# An antibody Fv against an eL8-family protein

The target is a ribosomal protein eL8/eL30/eS12/Gadd45 domain-containing protein from the Terrabacteria group.

Target sequence: MNKGALGLAYAARKVVIGQEEVVKALQKKQLHLVLLATDASDNTTKKIKDKTNTYQIQLIHTHTSLDISSAIGKKNIKVIGIKDKGFSMMLK

Starting Fv, numbered sequentially along each chain: VH: QVQLVQSGAEVKKPGSSVKVSCKASGGTSKDYMLSWVRQAPGQGLEYLGYIISVVDLINYNEKFKGRVTITADKSTSTAYMELSSLRSEDTAVYYCARGGDPEEGDYEPMAVWGQGTMVTVSS VL: DVVMTQSPLSLPVTLGQPASISCRSSQSLLDNADENFLNWFQQRPGQSPRRLIYKASNRDSGVPDRFSGSGSGTDFTLKISRVEAEDVGVYYCMQSQHSPWTFGQGTKLEIK

This is the structural model for those sequences.
Amino acid sequence: MNKGALGLAYAARKVVIGQEEVVKALQKKQLHLVLLATDASDNTTKKIKDKTNTYQIQLIHTHTSLDISSAIGKKNIKVIGIKDKGFSMMLK
Amino acid sequence: QVQLVQSGAEVKKPGSSVKVSCKASGGTSKDYMLSWVRQAPGQGLEYLGYIISVVDLINYNEKFKGRVTITADKSTSTAYMELSSLRSEDTAVYYCARGGDPEEGDYEPMAVWGQGTMVTVSS
Amino acid sequence: DVVMTQSPLSLPVTLGQPASISCRSSQSLLDNADENFLNWFQQRPGQSPRRLIYKASNRDSGVPDRFSGSGSGTDFTLKISRVEAEDVGVYYCMQSQHSPWTFGQGTKLEIK
């Protein structure tokens, strides 16, 4: 994962963190990409997979919570949405 | 070790424009957020905008939108801030400031500052 | 715009004594991941600003541990546990949560 790009997106306030906020942002068509931790719960995984499919947003499900969280200086982040097309392209 | 070196002092007439450069040297070549801030004599700091050139993302302080233009040339590691329609109130020291290194866990703006560029607007 | 209010604006301190600077924002600086986007800067006489603290409490590399930041939401504090002569200058808080980013008015620290 391009941790530098994710960190810059976070610094530019171009990310949405957490299941509830990501689902809200999907419903508002604000996202270009969603990252889902491989170690997210079954319930979170199902919900995010269903919602990204419904709204036709690309989902990346190849990084651990540790990888995602460390890129933005956090812990235990399971779901993150990207609001900017340029950063989403760097993160694919 | 990254250093930001800005262009020299300028004296301008009201109504003209100024373009200040900010060149990064030393350290690793990485894409960072670069911000512009000004300080009128004896006054506080005022944010103008930032650029993240790798994704062509620019944020302007709305107060200056329409008069300020921020650009970058990645091939020379140089950023520019141009302020148009100058007035006496624009007399200030103009700073560039680079964000921290995300690979070191520093995701926040204005970690490294240039030396400042004095712009004086007088008739 | 988010208004950042510093207190006091002038802070004369006896060498070796503690100093405390307050910064209050007109809106919460928390994001939905419980980070506070509040930064502290020092500007020594005749010099460019220098970042001391980011995200309310994280000290920059090379900043002495006598500097500490605390607070959350709308109320933030910069503390200097034991003021030294080199600490003379103007201190600014800045919020980086809301566009446009805004600074406090500055607090001038002097040795009395």

All structures and binding effects here come from computed models of the complex, not from measurements.

## The light-chain CDR-L1 loop

The first mutant changes heavy tyrosine 50 to serine and light aspartate 31 to tyrosine. Tyr50 grazes target Ala12, and Asp31 grazes target Tyr10 and Lys74. Computed binding stays about level, so the starting design remains the parent, the best design so far. Ser50 has no steady contact, and Tyr31 only brushes target Tyr10, Val15 and Ile17. Neighbouring loop residues gain and lose contacts with Lys74, which may cancel out.

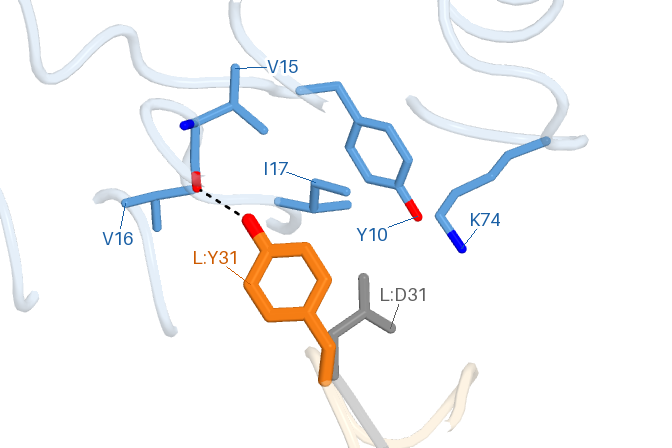
Light aspartate 31 to tyrosine, with the old side chain gray, the new one orange, and target residues including Tyr10, Ile17 and Lys74 blue. Only one of the repeated predictions is pictured each time, with dashes for its possible hydrogen bonds; the discussion ignores those that don't recur across predictions.

Light glutamate 35 to aspartate shortens a side chain that lies against target Lys74 and forms a salt bridge with it. Computed binding goes up, and this mutant becomes the parent. Asp35 keeps both interactions and adds a hydrogen bond to target Tyr10. The shorter acid probably holds its charge where it can serve both partners.

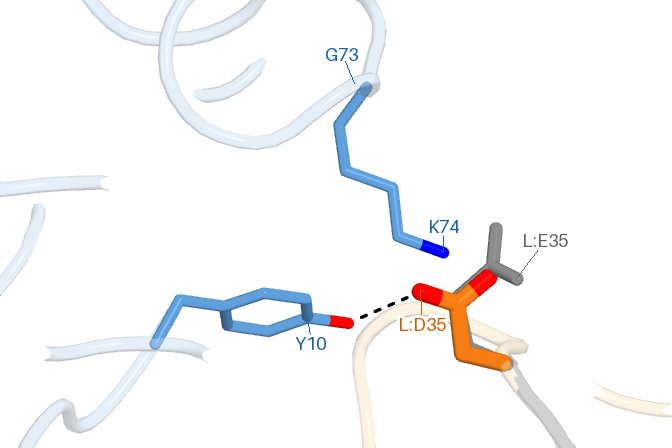
Light glutamate 35 to aspartate, beside target Tyr10, Gly73 and Lys74.

## CDR-H2 and the surface around target Phe87

Heavy valine 55 to alanine comes with heavy leucine 57 to methionine. Val55 rests on target Gly86, Phe87 and Met90, and Leu57 on target Lys14. The pair underperforms in silico. Ala55 retains only Phe87, while Met57 reaches both Lys14 and Phe87. Lost hydrophobic contact at 55 is a plausible cause, though the swaps cannot be judged separately.

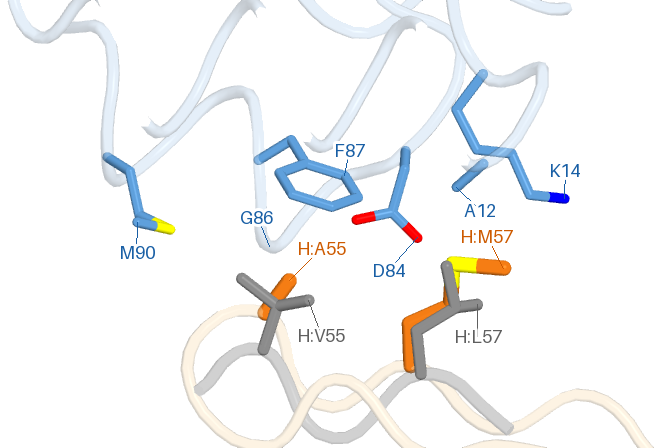
Heavy valine 55 to alanine and leucine 57 to methionine, near target Lys14, Phe87 and Met90.

Heavy leucine 57 to histidine alters only the residue lying against target Lys14. By the model, this mutant is less likely to bind. His57 merely skims target Ala12, Lys14 and Asp84. Lysine has a long hydrocarbon stem beneath its charge, and leucine probably fits against it better than a polar ring does.

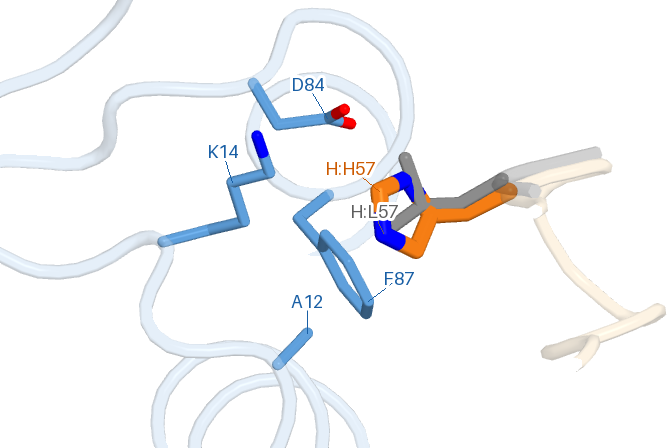
Heavy leucine 57 to histidine, near target Ala12, Lys14 and Asp84.

## CDR-H1, CDR-L1 and CDR-H3

The next mutant combines heavy tyrosine 32 to serine with light alanine 33 to serine. Tyr32 brushes target Leu8, while Ala33 touches target Lys74 and hydrogen-bonds to it through its own backbone. Computed binding is essentially unchanged, and the parent stays. Heavy Ser32 still grazes Leu8, and light Ser33 still touches and hydrogen-bonds to Lys74, so little seems gained or lost.

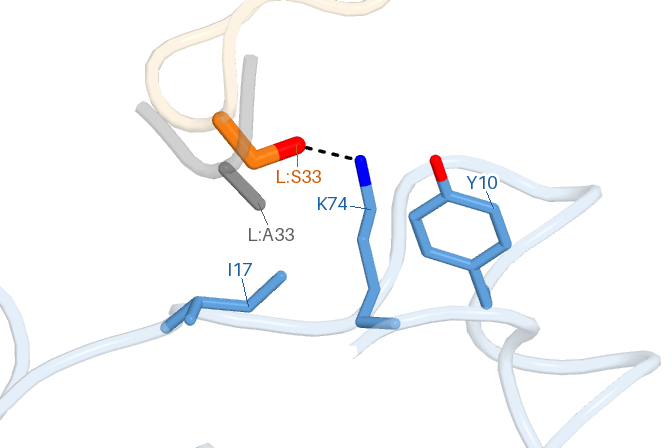
Light alanine 33 to serine, near target Tyr10, Ile17 and Lys74.

Heavy tyrosine 107 to tryptophan is paired with light aspartate 34 to glycine. Tyr107 lies against target Gly7, Ala71 and Ile72 and hydrogen-bonds to the Ala71 backbone; Asp34 just reaches target Lys74. The mutant outperforms the parent in silico, and both swaps carry forward. Trp107 keeps the tyrosine's contacts and adds target Tyr10 and Gly73, while Gly34 has no steady contact. Nearby, heavy Pro102 and Glu103 pick up target Gly7 and Gly4, respectively, and light-chain hydrogen bonds rearrange. The larger ring may cover this surface better, but this mutant cannot assign the credit.

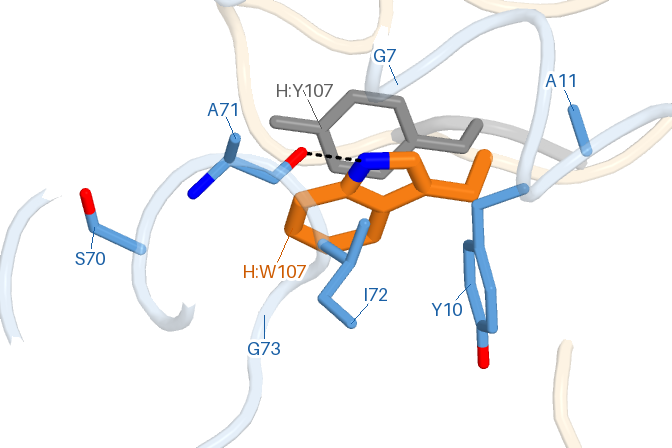
Heavy tyrosine 107 to tryptophan, among target Gly7, Tyr10, Ala71, Ile72 and Gly73.

## Around target Met90 and Lys74

Heavy valine 55 to tyrosine puts a large ring where valine meets target Gly86, Phe87 and Met90. Computed binding goes down. Tyr55 keeps those contacts and adds a hydrogen bond to target Asp84, but heavy Pro102 and Glu103 lose target Gly7 and Gly4. The extra bulk may shift how the antibody sits, so that a local gain costs contact elsewhere.

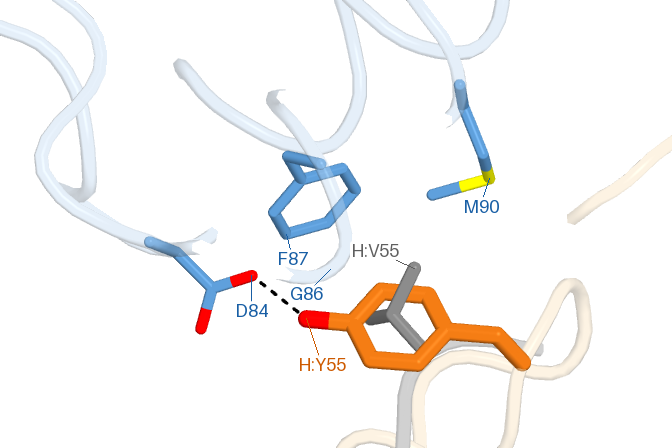
Heavy valine 55 to tyrosine, beside target Asp84, Gly86, Phe87 and Met90.

Light aspartate 31 to asparagine neutralizes a residue that, in the current parent, forms a salt bridge with target Lys74. The model finds this mutant more likely to bind, and it becomes the parent. Asn31 hydrogen-bonds to target Tyr10 as light Lys55 lets go of it, and the backbone of light Ala33 regains a hydrogen bond to Lys74. With light Asp35 available to pair with that lysine, a second acid may be unnecessary.

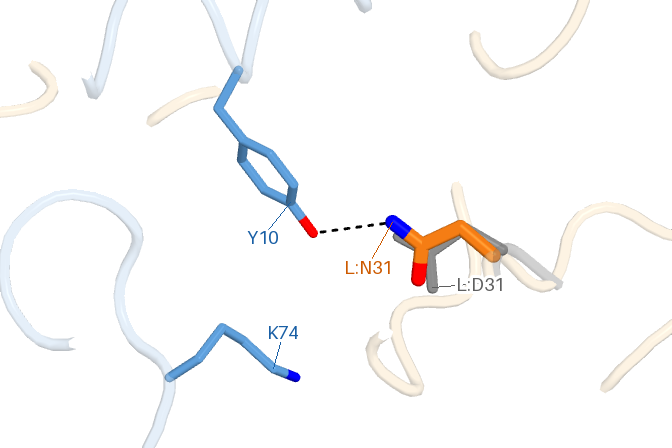
Light aspartate 31 to asparagine, with target Tyr10 and Lys74.

## The heavy-chain CDR-H2 and CDR-H3 loops

Heavy leucine 57 to proline comes with heavy glutamate 108 to tyrosine. Leu57 leans on target Lys14, and Glu108 forms a salt bridge with target Arg13. In silico, the mutant underperforms. Pro57 instead meets target Asp84, Gly86 and Phe87, and Tyr108 meets target Ala11. Heavy Val54 loses target Met90, and heavy Val55 loses Gly86. Proline's constrained backbone may distort CDR-H2, though neither swap is tested alone.

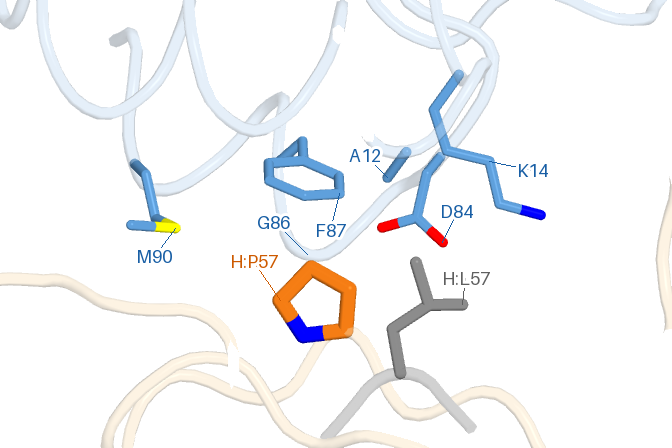
Heavy leucine 57 to proline, near target Lys14, Asp84, Gly86 and Phe87.

Heavy valine 54 to isoleucine enlarges a side chain touching target Met90. Computed binding holds steady, and the parent is kept. Ile54 touches the same methionine, and its extra carbon apparently finds nothing new.

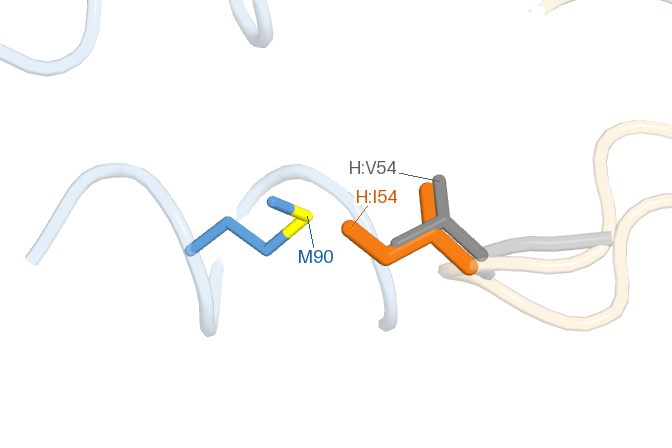
Heavy valine 54 to isoleucine, beside target Met90.

Heavy proline 102 to valine replaces a ring resting on target Gly7 and Leu8. By the model, the mutant is about as likely to bind, and proline stays. Val102 keeps Leu8 and trades Gly7 for target Gly4, which suggests that either small nonpolar residue suits this helix.

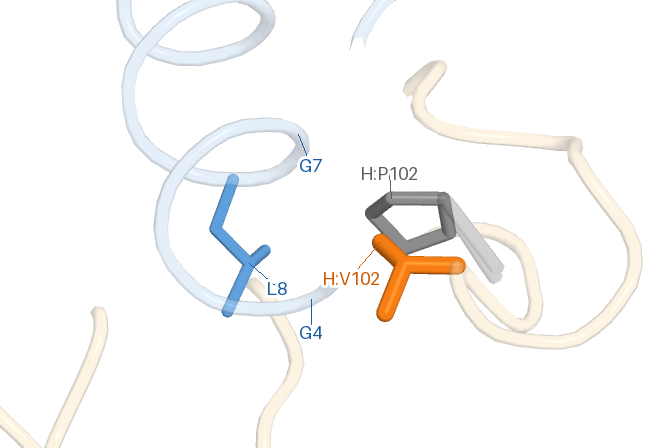
Heavy proline 102 to valine, beside target Gly4, Gly7 and Leu8.

## The target's Tyr10-to-Lys14 stretch

Light phenylalanine 37 to valine changes a residue that sits against target Tyr10 and Arg13. Computed binding goes down sharply. Val37 loses Tyr10 and hardly reaches Arg13, although light Ala33 now touches Tyr10. A broad aromatic ring can span tyrosine and arginine side chains, whereas valine probably leaves a gap.

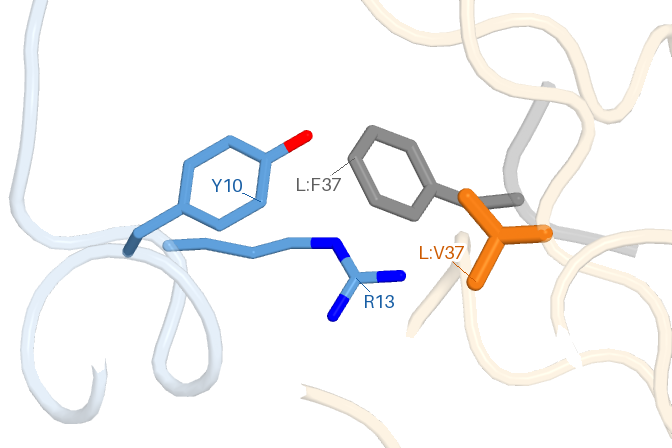
Light phenylalanine 37 to valine, with target Tyr10 and Arg13.

Heavy leucine 57 to glutamine brings an amide to the contact with target Lys14. This mutant underperforms the parent in silico. Gln57 makes only glancing contact with target Lys14, Asp84 and Phe87. As with histidine, a polar side chain seems a poor substitute for leucine's nonpolar fit.

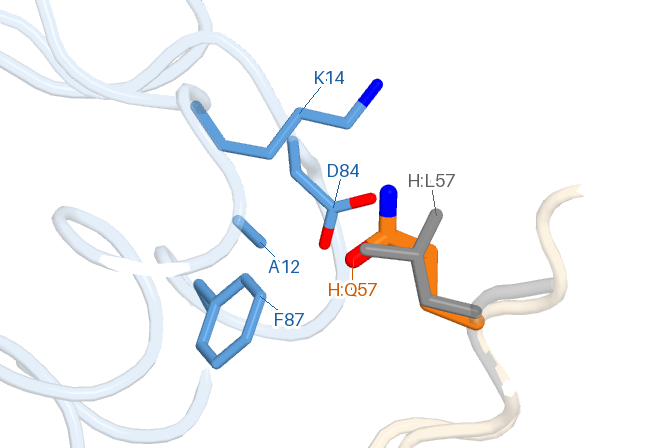
Heavy leucine 57 to glutamine, near target Lys14, Asp84 and Phe87.

Heavy glutamate 108 to glycine removes the side chain that forms the salt bridge with target Arg13. Computed binding goes up, making this the new parent. Gly108 has no steady contact, light Ser96 loses its hydrogen bonds to Arg13, and heavy Met33 loses target Ala11, while heavy Ile52 gains target Leu8. These contacts do not explain the improvement. Glycine may let the loop relax beside heavy Trp107, but that is conjecture.

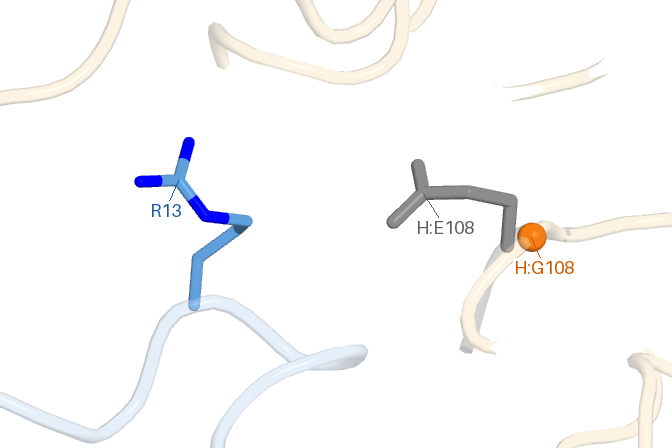
Heavy glutamate 108 to glycine, beside target Arg13.

Heavy tryptophan 107 to tyrosine restores the starting residue. Trp107 covers target Gly7, Tyr10, Ala71, Ile72 and Gly73 and hydrogen-bonds to the Ala71 backbone. The mutant is less likely to bind, by the model, so tryptophan stays. Tyr107 touches the same residues and even adds hydrogen bonds to the backbone of target Ser70 and Gly73. This single swap supports a contribution from tryptophan itself, perhaps because ring area matters more here than extra hydrogen bonds.

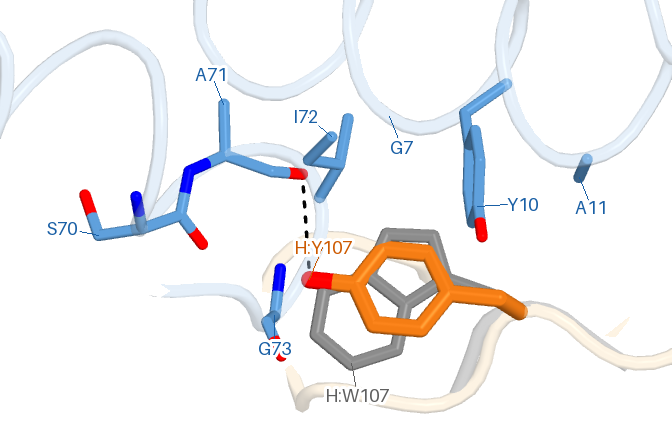
Heavy tryptophan 107 to tyrosine, among target Gly7, Tyr10, Ser70, Ala71 and Gly73.

## The interface as a whole

The best design carries heavy Trp107 and Gly108 with light Asn31, Gly34 and Asp35, and it far outperforms the start in silico.

Its sequence: VH: QVQLVQSGAEVKKPGSSVKVSCKASGGTSKDYMLSWVRQAPGQGLEYLGYIISVVDLINYNEKFKGRVTITADKSTSTAYMELSSLRSEDTAVYYCARGGDPEEGDWGPMAVWGQGTMVTVSS VL: DVVMTQSPLSLPVTLGQPASISCRSSQSLLNNAGDNFLNWFQQRPGQSPRRLIYKASNRDSGVPDRFSGSGSGTDFTLKISRVEAEDVGVYYCMQSQHSPWTFGQGTKLEIK

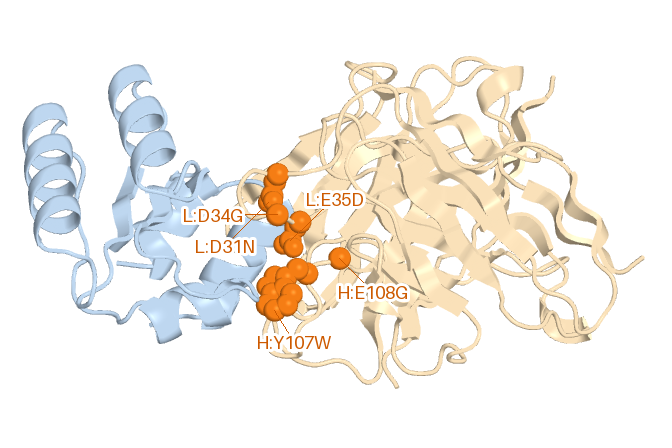
The whole final complex, with the target pale blue, the binder pale orange and side chains that differ from the start as orange spheres.

The predictions favor large aromatic side chains around target Tyr10: tryptophan at heavy 107, reaching from target Gly7 to Ala71 and Ile72, and phenylalanine at light 37, extending to target Arg13. Beside them, they favor short polar residues, with light Asn31 and Asp35 hydrogen-bonding to Tyr10 and Asp35 also pairing with target Lys74.

In CDR-H2, the modelled preference is for moderately sized aliphatic residues: valine at heavy 55 against target Gly86, Phe87 and Met90, and leucine at heavy 57 against target Lys14. Heavy 54 accepts valine or isoleucine, and heavy 102 proline or valine. At heavy 108, glycine is favored over glutamate.

The models argue against valine at light 37, tyrosine at heavy 55, and histidine or glutamine at heavy 57. Alanine at heavy 55 and proline at heavy 57 are suspect too, though seen only in paired swaps. Against this target, predicted binding seems to reward a well-fitting side chain more reliably than an additional hydrogen bond or salt bridge.